User: The target is a putative GNAT family acetyltransferase: MKGSLVDLKATFITNLATTKGKRYSSLVETYHPSMKVEELIDLAVQSGEYSRFSVDPNIDLEKFHELYSIWARRSAAKEIALEVFVIRSNTKIVAMLTAGTKNGIADIGLLAVDSSVRGQGHGQTLVRHAQQWFQDRGFKQCQVVTQKNNLSACGLYQKCEFQIQKIEPFYHFWKKPSTSA

The starting minibinder is: QNKFLRPLEMLSMMGGTIMPSVSMKELKKLLKEVNKAIDYLEKLVEEEGDEDARKLLEMFYDVRDGIEEEMEENQ

Co-folded model of the target and the binder:
């Protein structure tokens, strides 16, 4: 029982006063209600599904989709985020970042880039835009949480001058099937 | 501080997964946090009829059941 699968939660933090790469980008728009919230939902589900599904084959896909749908909708409505930043291609939202707070610290909640446009620097563009936006609003630090084994996300945040603040064990809980199928 | 964000973050990190072996101390700590989330969400459902809270609450009941089952196996 002690040799369980352990996922590691990495909390990254940056001091905004010394973050030199922060900058606004003309590619980034603020989400507004004239845009389709369904496109934000699809991105959030897509990015969460890839990450979680690859490490937990028993995940309940219906509840998983509902979780990220709620998260995206309430972020777009600014109920759980201060702002939502997007990048669009041909009017379609292809990347998103939710900017909020956690315990008084600026926090990146969701960051999603559509698979069709990965490798074009959109994640970095969004993060650096958010860093500048947080600094202009008086925040001193910005944090983000990701899985330690998500090398792409960890690499992205390191490029954006985040540093690992702490690493914590993260334990998965099974939803046991009623019967073997 | 937005209280609704915390339950979403908790579920994104723990819900619906295979339960690994964890210490009884860690299980008790997790159960305490899960019960706080349940209490908050139950209040939202009861007082406001919040549909999103009801859906999250169903997910937290599954998580709590998993934690309690693991606690029984760790005795």
């Amino acid at each position: 029982m002690k040799g369980s699968l352990v996922d590691l939660k990495a909390t990254f933090i940056t001091n905004l006063a010394t973050t030199k790469g922060k900058r606004y980008s003309s590619l980034v728009e603020t989400y507004h209600p004239s845009m389709k919230v369904e496109e934000l939902i699809d991105l959030a589900v897509q990015s969460g599904e890839y990450s979680r599904f690859s490490v937990d084959p028993n995940i309940d896909l219906e509840k998983f989709h509902e979780l990220y749908s709620i998260w995206a909708r309430r972020s777009a409505a600014k109920e759980i985020a201060l702002e939502v930043f997007v990048i669009r291609s041909n009017t379609k939202i292809v990347a998103m970042l939710t900017a909020g707070t956690k315990n008084g610290i600026a926090d990146i909640g969701l960051l999603a880039v559509d698979s069709s446009v990965r490798g074009q620097g959109h994640g970095q563009t969004l993060v650096r835009h958010a860093q500048q936006w947080f600094q202009d609003r008086g925040f001193k630090q910005c944090q983000v949480v990701t899985q330690k084994n998500n090398l792409s996300a960890c690499g992205l945040y390191q490029k954006c001058e985040f540093q690992i603040q702490k690493i914590e064990p993260f334990y998965h809980f099974w939803k046991k099937p009623s019967t073997s199928a | 501080q937005n209280k609704f964000l915390r339950p979403l973050e908790m579920l994104s990190m723990m819900g619906g997964t295979i339960m690994p072996s964890v210490s009884m101390k860690e299980l008790k700590k997790l159960l305490k946090e899960v019960n706080k989330a349940i209490d908050y969400l139950e209040k939202l459902v009861e007082e406001e009829g919040d549909e999103d809270a009801r859906k999250l609450l169903e997910m937290f009941y599954d998580v709590r059941d998993g934690i309690e089952e693991e606690m029984e196996e760790n005795q």

Advisor: All structures and outcomes here are computed predictions, untested by experiment.

User: What does F4H+T17I+E26A do to the binder?

Advisor: Originally, F4 rests against target I70, R74 and I80, while T17 and E26 hydrogen-bond to target D56 and Y171, respectively. The modelled interaction gets much weaker. H4 only grazes target E79, I17 lies against target V6, and A26 has no steady partner. Losing the aromatic packing may loosen the first helix, though the edits cannot be judged separately.

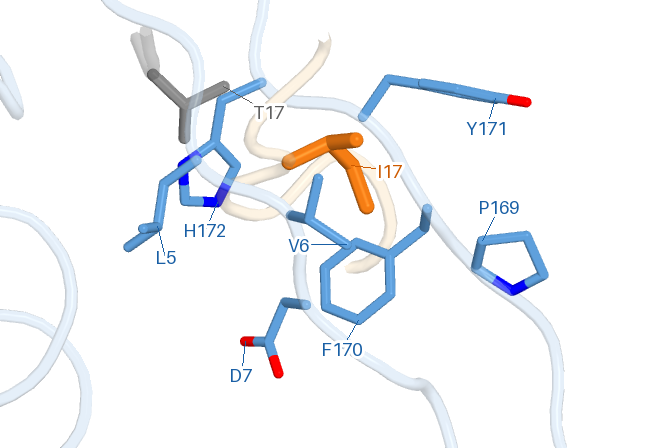
T17I near target V6 and Y171, with the old binder overlaid on the new pose (old side chain gray, new orange, target blue). Dashes in these pictures mark polar contacts in a single prediction; the discussion ignores those that don't recur across predictions.

User: What about I18H+E26V+D62S?

Advisor: Loop residue I18 skims target H172 and F173, E26 in the second helix bonds to target Y171, and D62 in the third brushes target K63 and K175. This candidate comes out behind in the prediction. H18 makes only glancing contacts, and S62 meets target W174. V26 still touches target Y171 but cannot hydrogen-bond to it, which may contribute.

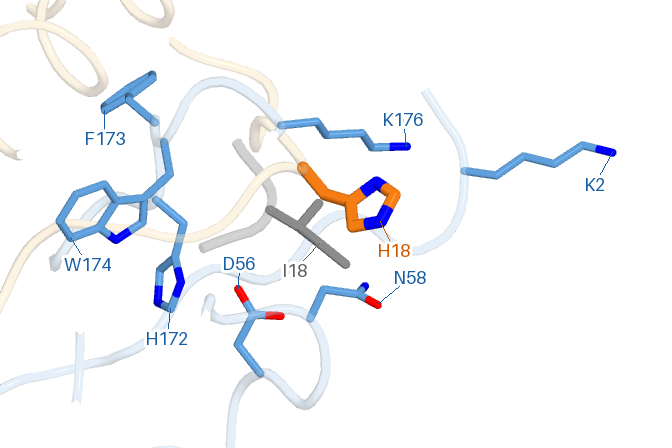
I18H among target K2, N58, H172 and K176.

User: And E9P+M14F+I18Y?

Advisor: E9 contacts target W71 and forms a salt bridge with target K102, M14 pairs backbones with target F173, and I18 is loosely engaged. The modelled interaction becomes far weaker. The binder shifts, leaving P9 without steady contact, F14 hardly touching, and Y18 against target S4. Proline may distort the first helix.

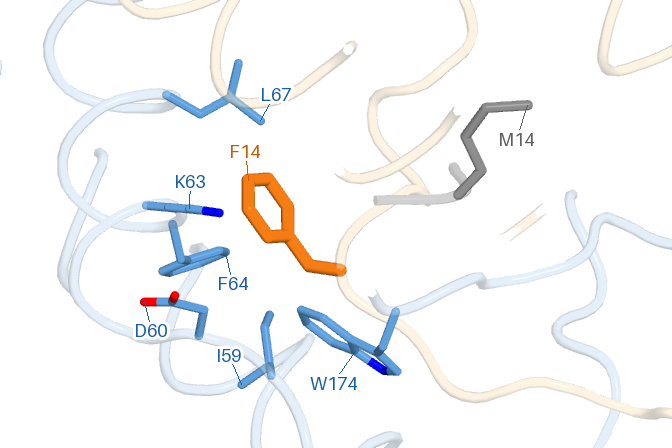
M14F with target K63, F64, L67 and W174, the old binder overlaid on the new pose.

User: How does L8I+G15M+I18P fare?

Advisor: L8 in the first helix sits against target L67, I70 and W71, while loop residues G15 and I18 make little contact. The candidate comes out ahead in the prediction and becomes the parent sequence. I8 keeps target L67 and W71, and P18 stays peripheral. M15 nestles among target K63, F64, L67 and W174, its backbone bonding to target R52. Filling that largely hydrophobic patch plausibly helps, although no edit is isolated.

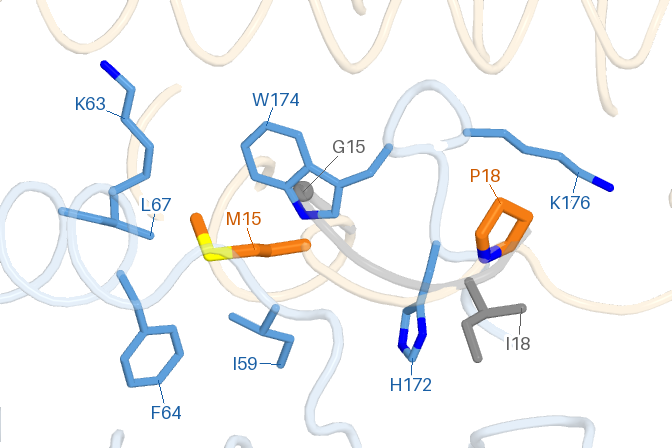
G15M+I18P beside target F64, L67, H172 and W174.

User: What happens with G16Y+P18S+D62A?

Advisor: G16 and P18 lightly touch target H172 and W174, and D62 leans on that same W174. The modelled interaction weakens sharply. Y16 gains contacts with target R52, I59 and H172, plus backbone bonds, while S18 and A62 contribute little contact. Binder L5 and E9 lose target W71, so accommodating tyrosine may displace the first helix.

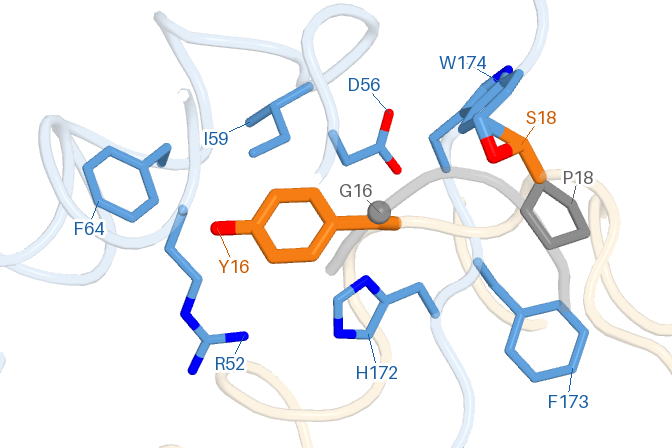
G16Y+P18S near target R52, I59, H172 and F173.

User: What about M19T alone?

Advisor: Loop residue M19 lies against target L5, V6, Y171 and H172. The modelled interaction gets stronger, and this edit joins the parent sequence. T19 keeps target Y171 and hydrogen-bonds to the backbone of target H172 through both its own backbone and its hydroxyl. A short polar side chain seems to suit this accessible stretch of backbone.

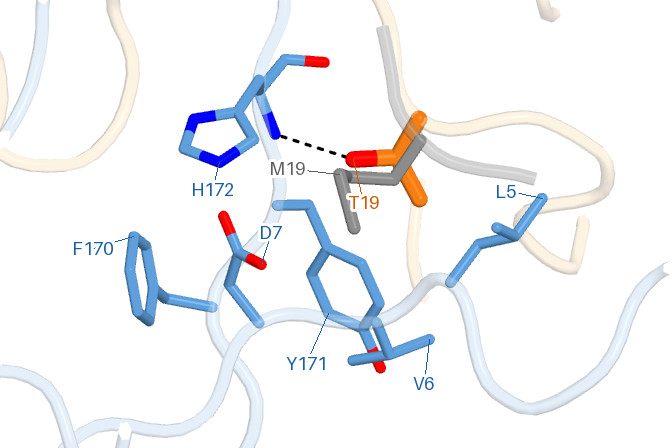
M19T beside target V6, Y171 and H172.

User: And D52Y?

Advisor: D52 in the third helix touches target I70 and forms salt bridges with target R73 and R74. This candidate falls far behind in the prediction. The binder cannot be placed reliably, so its new contacts are unknown. The arginine pair probably favors a compact acid over a bulky neutral ring.

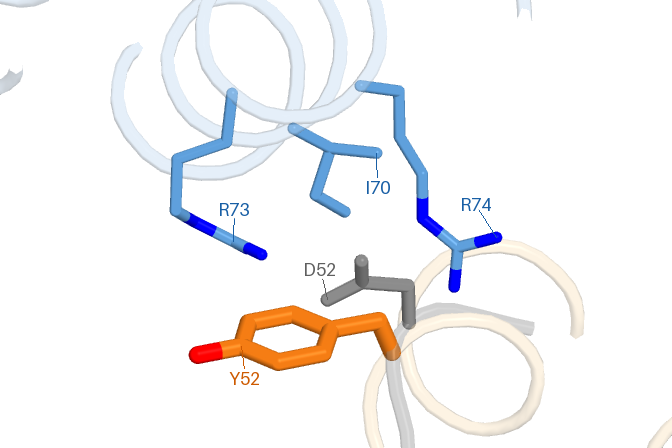
D52Y overlaid on the parent's pose, near target I70, R73 and R74.

User: What does L56F do?

Advisor: L56, a helical turn further along, touches target I70. The modelled interaction gets much weaker. F56 reaches target L67 as well, but binder F4 and L5 lose target I80, and L5 also loses target W71. The larger ring may crowd out the first helix.

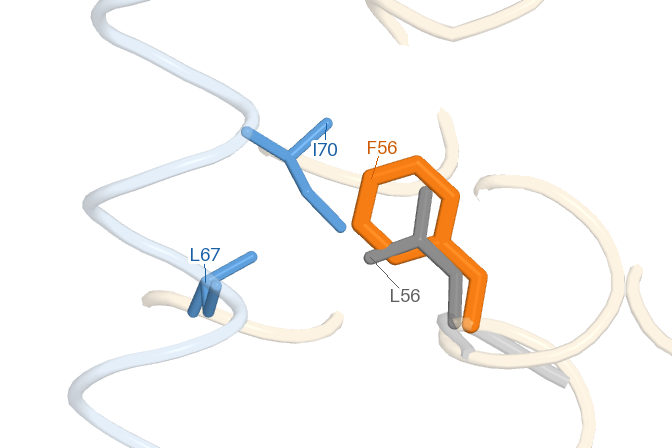
L56F beside target L67 and I70.

User: How about S12A?

Advisor: S12 in the first helix touches target Y68 and bonds through its backbone to target R52. The prediction is essentially unchanged, and the parent sequence stays. A12 loses the tyrosine contact but keeps the backbone bond, suggesting the hydroxyl matters little.

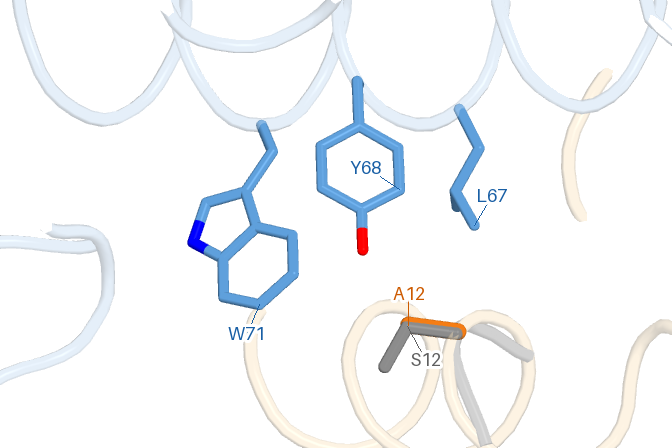
S12A near target L67, Y68 and W71.

User: And Q1R+M13L+G16V?

Advisor: Q1 grazes target E79 and I80. M13 contacts target K9 and F170, with a backbone bond to target H172, and G16 skims the target loops around D56 and W174. The candidate comes out far behind in the prediction. R1 has no steady partner, L13 keeps the packing without the bond, and V16 makes only light contact. Binder L5 and E9 again lose target W71, perhaps because position 16 needs glycine's small size or flexibility.

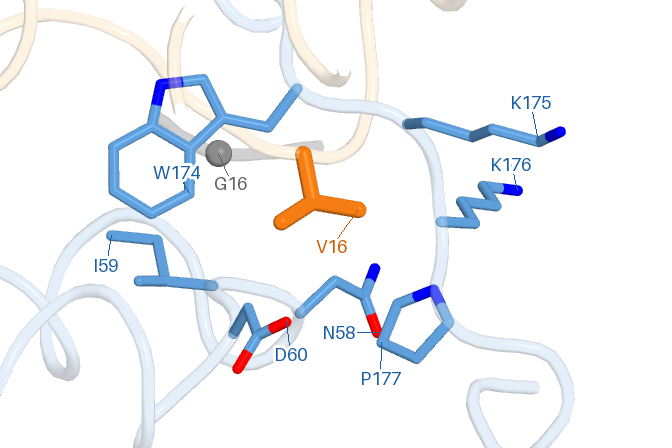
G16V near target I59, W174 and K175.

User: What does E26D change?

Advisor: In the parent sequence, E26 rests on target Y171. The modelled interaction holds about steady, so the edit is not kept. D26 retains that contact and adds a hydrogen bond to the tyrosine, apparently worth little here.

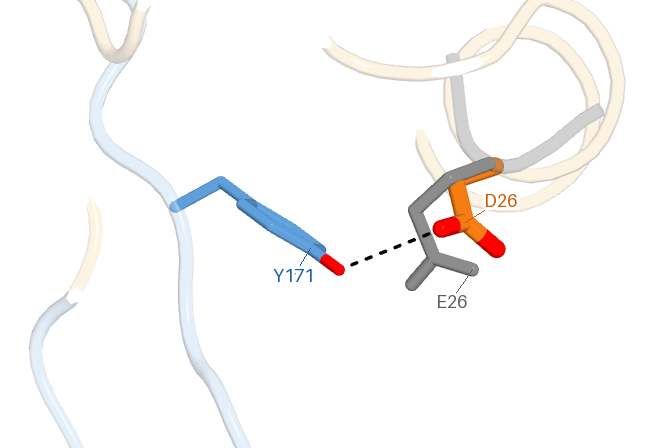
E26D beside target Y171.

User: What about F4L+E9Q+M13E?

Advisor: Along the first helix, F4 contacts target R74 and I80, E9 target W71 and K102, and M13 target K9 and F170. This candidate is roughly level in the prediction and is not carried forward. L4 loses target I80 and Q9 loses the salt bridge to target K102, while E13 gains one with target K9. The changes may offset each other, or each may be minor.

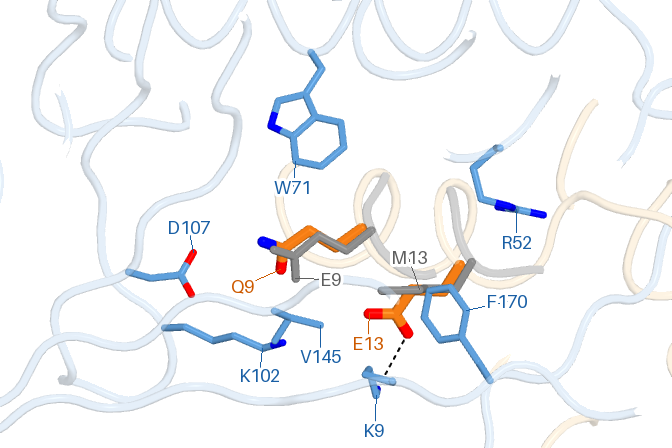
M13E+E9Q among target K9, W71, K102 and F170.

User: How does E9W+M14N+D52K fare?

Advisor: E9 pairs with target K102, M14 with the backbone of target F173, and D52 with target R73 and R74. The prediction puts this candidate far behind, with no dependable placement from which to read contacts. Removing both acids and setting lysine beside the arginines probably spoils the charge match.

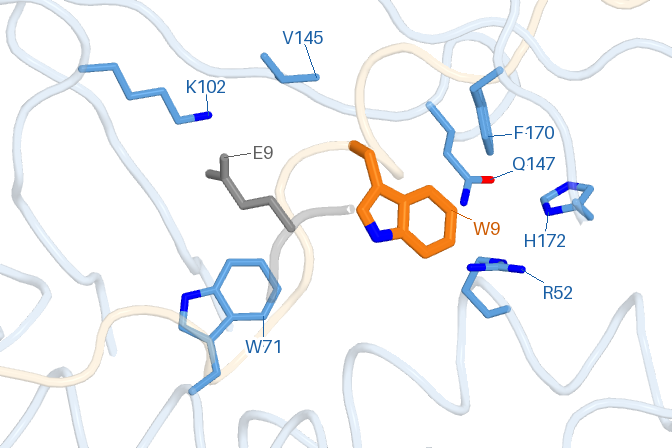
E9W overlaid on the parent's pose, near target R52, W71 and K102.

User: And I8L+M15G+T19P?

Advisor: I8 touches target L67 and W71, M15 sits against target F64 and W174, and T19 bonds to target H172. The modelled interaction gets weaker. L8 regains target I70, but G15 gives up the aromatic patch. P19 touches target F173 and has neither an amide hydrogen nor a hydroxyl to donate bonds. Binder M14 also loses its backbone pairing, suggesting a less secure loop.

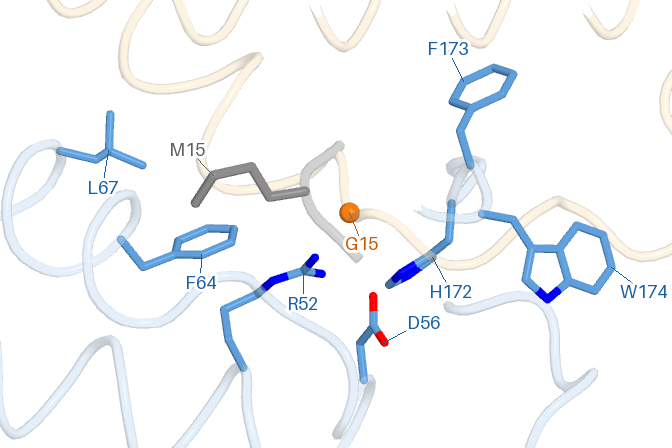
M15G near target R52, F64 and W174.

User: What happens with E9D+P18S+D65A?

Advisor: E9 contacts target W71 and K102, P18 brushes target H172 through W174, and D65 in the third helix touches target K175. The modelled interaction ends up much weaker. D9 keeps the salt bridge but loses the tryptophan, while S18 and A65 scarcely engage. Binder L5 also loses its packing. A shorter acid or a floppier loop could be responsible.

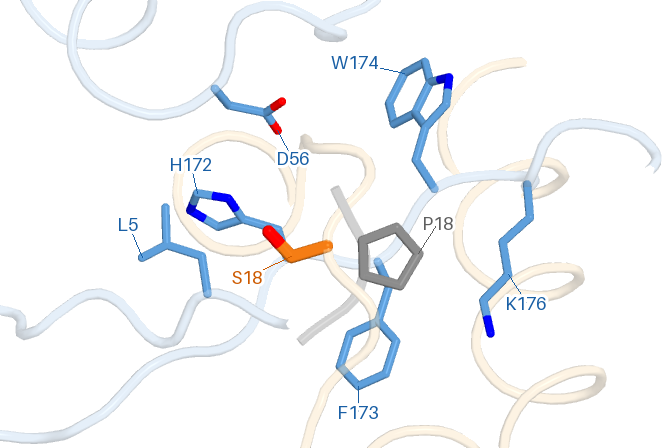
P18S near target L5, H172 and W174.

User: What about T17P?

Advisor: Loop residue T17 hydrogen-bonds to target D56 and N58. The prediction hardly moves, and the parent sequence is retained. P17 rests on target D56 and makes a backbone bond to target H172, which may compensate for the lost bonds.

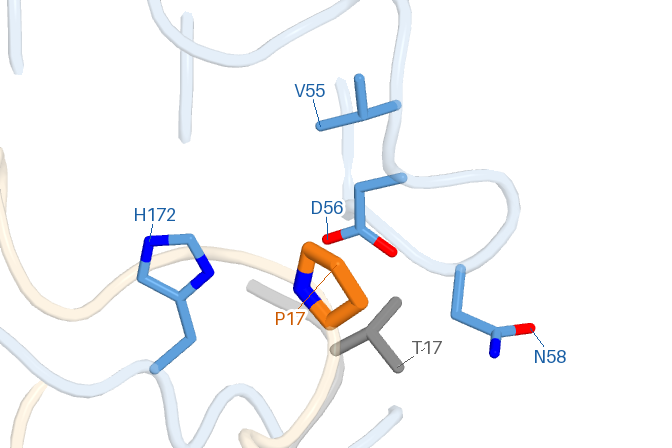
T17P beside target D56, N58 and H172.

User: Which design is best overall, and what does this target want?

Advisor: The design carrying L8I+G15M+I18P+M19T comes out far ahead of the start in the prediction: QNKFLRPIEMLSMMMGTPTPSVSMKELKKLLKEVNKAIDYLEKLVEEEGDEDARKLLEMFYDVRDGIEEEMEENQ

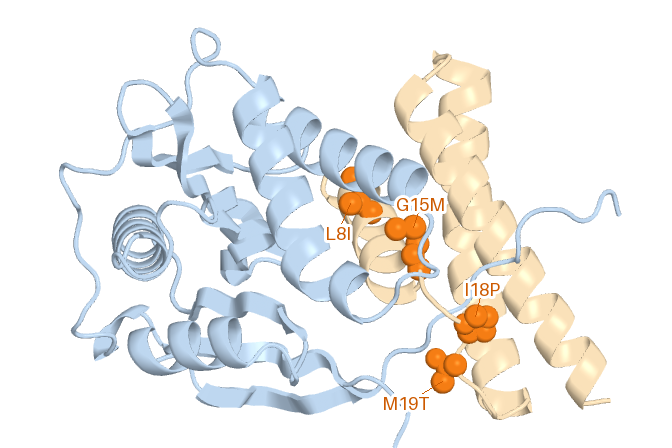
The final complex, with the target pale blue, the binder pale orange and side chains that differ from the start as orange spheres.

The predictions favor a hydrophobic helix face at binder positions 4, 5, 8 and 11, covering target L67, W71 and I80, and an acid at 52 facing target R73 and R74. In the binder's loop, they favor methionine at 15 against target F64 and W174, and threonine at 19 bonding to the backbone of target H172. Binder G16 and P18 seem worth keeping, though they, like M15, are judged only in combined edits. Binder M14 pairs backbones with target F173, whose ring is covered by the hydrophobic binder residues V22, L27, L30 and I67.

Binder positions 12, 17 and 26 tolerate alanine, proline and aspartate, respectively. The predictions disfavor replacing the acid at 52 and placing a bulky ring at 56, and, less certainly, enlarging 16 or putting proline at 9. Extra local contacts appear to be a poor trade when they cost the first helix its packing.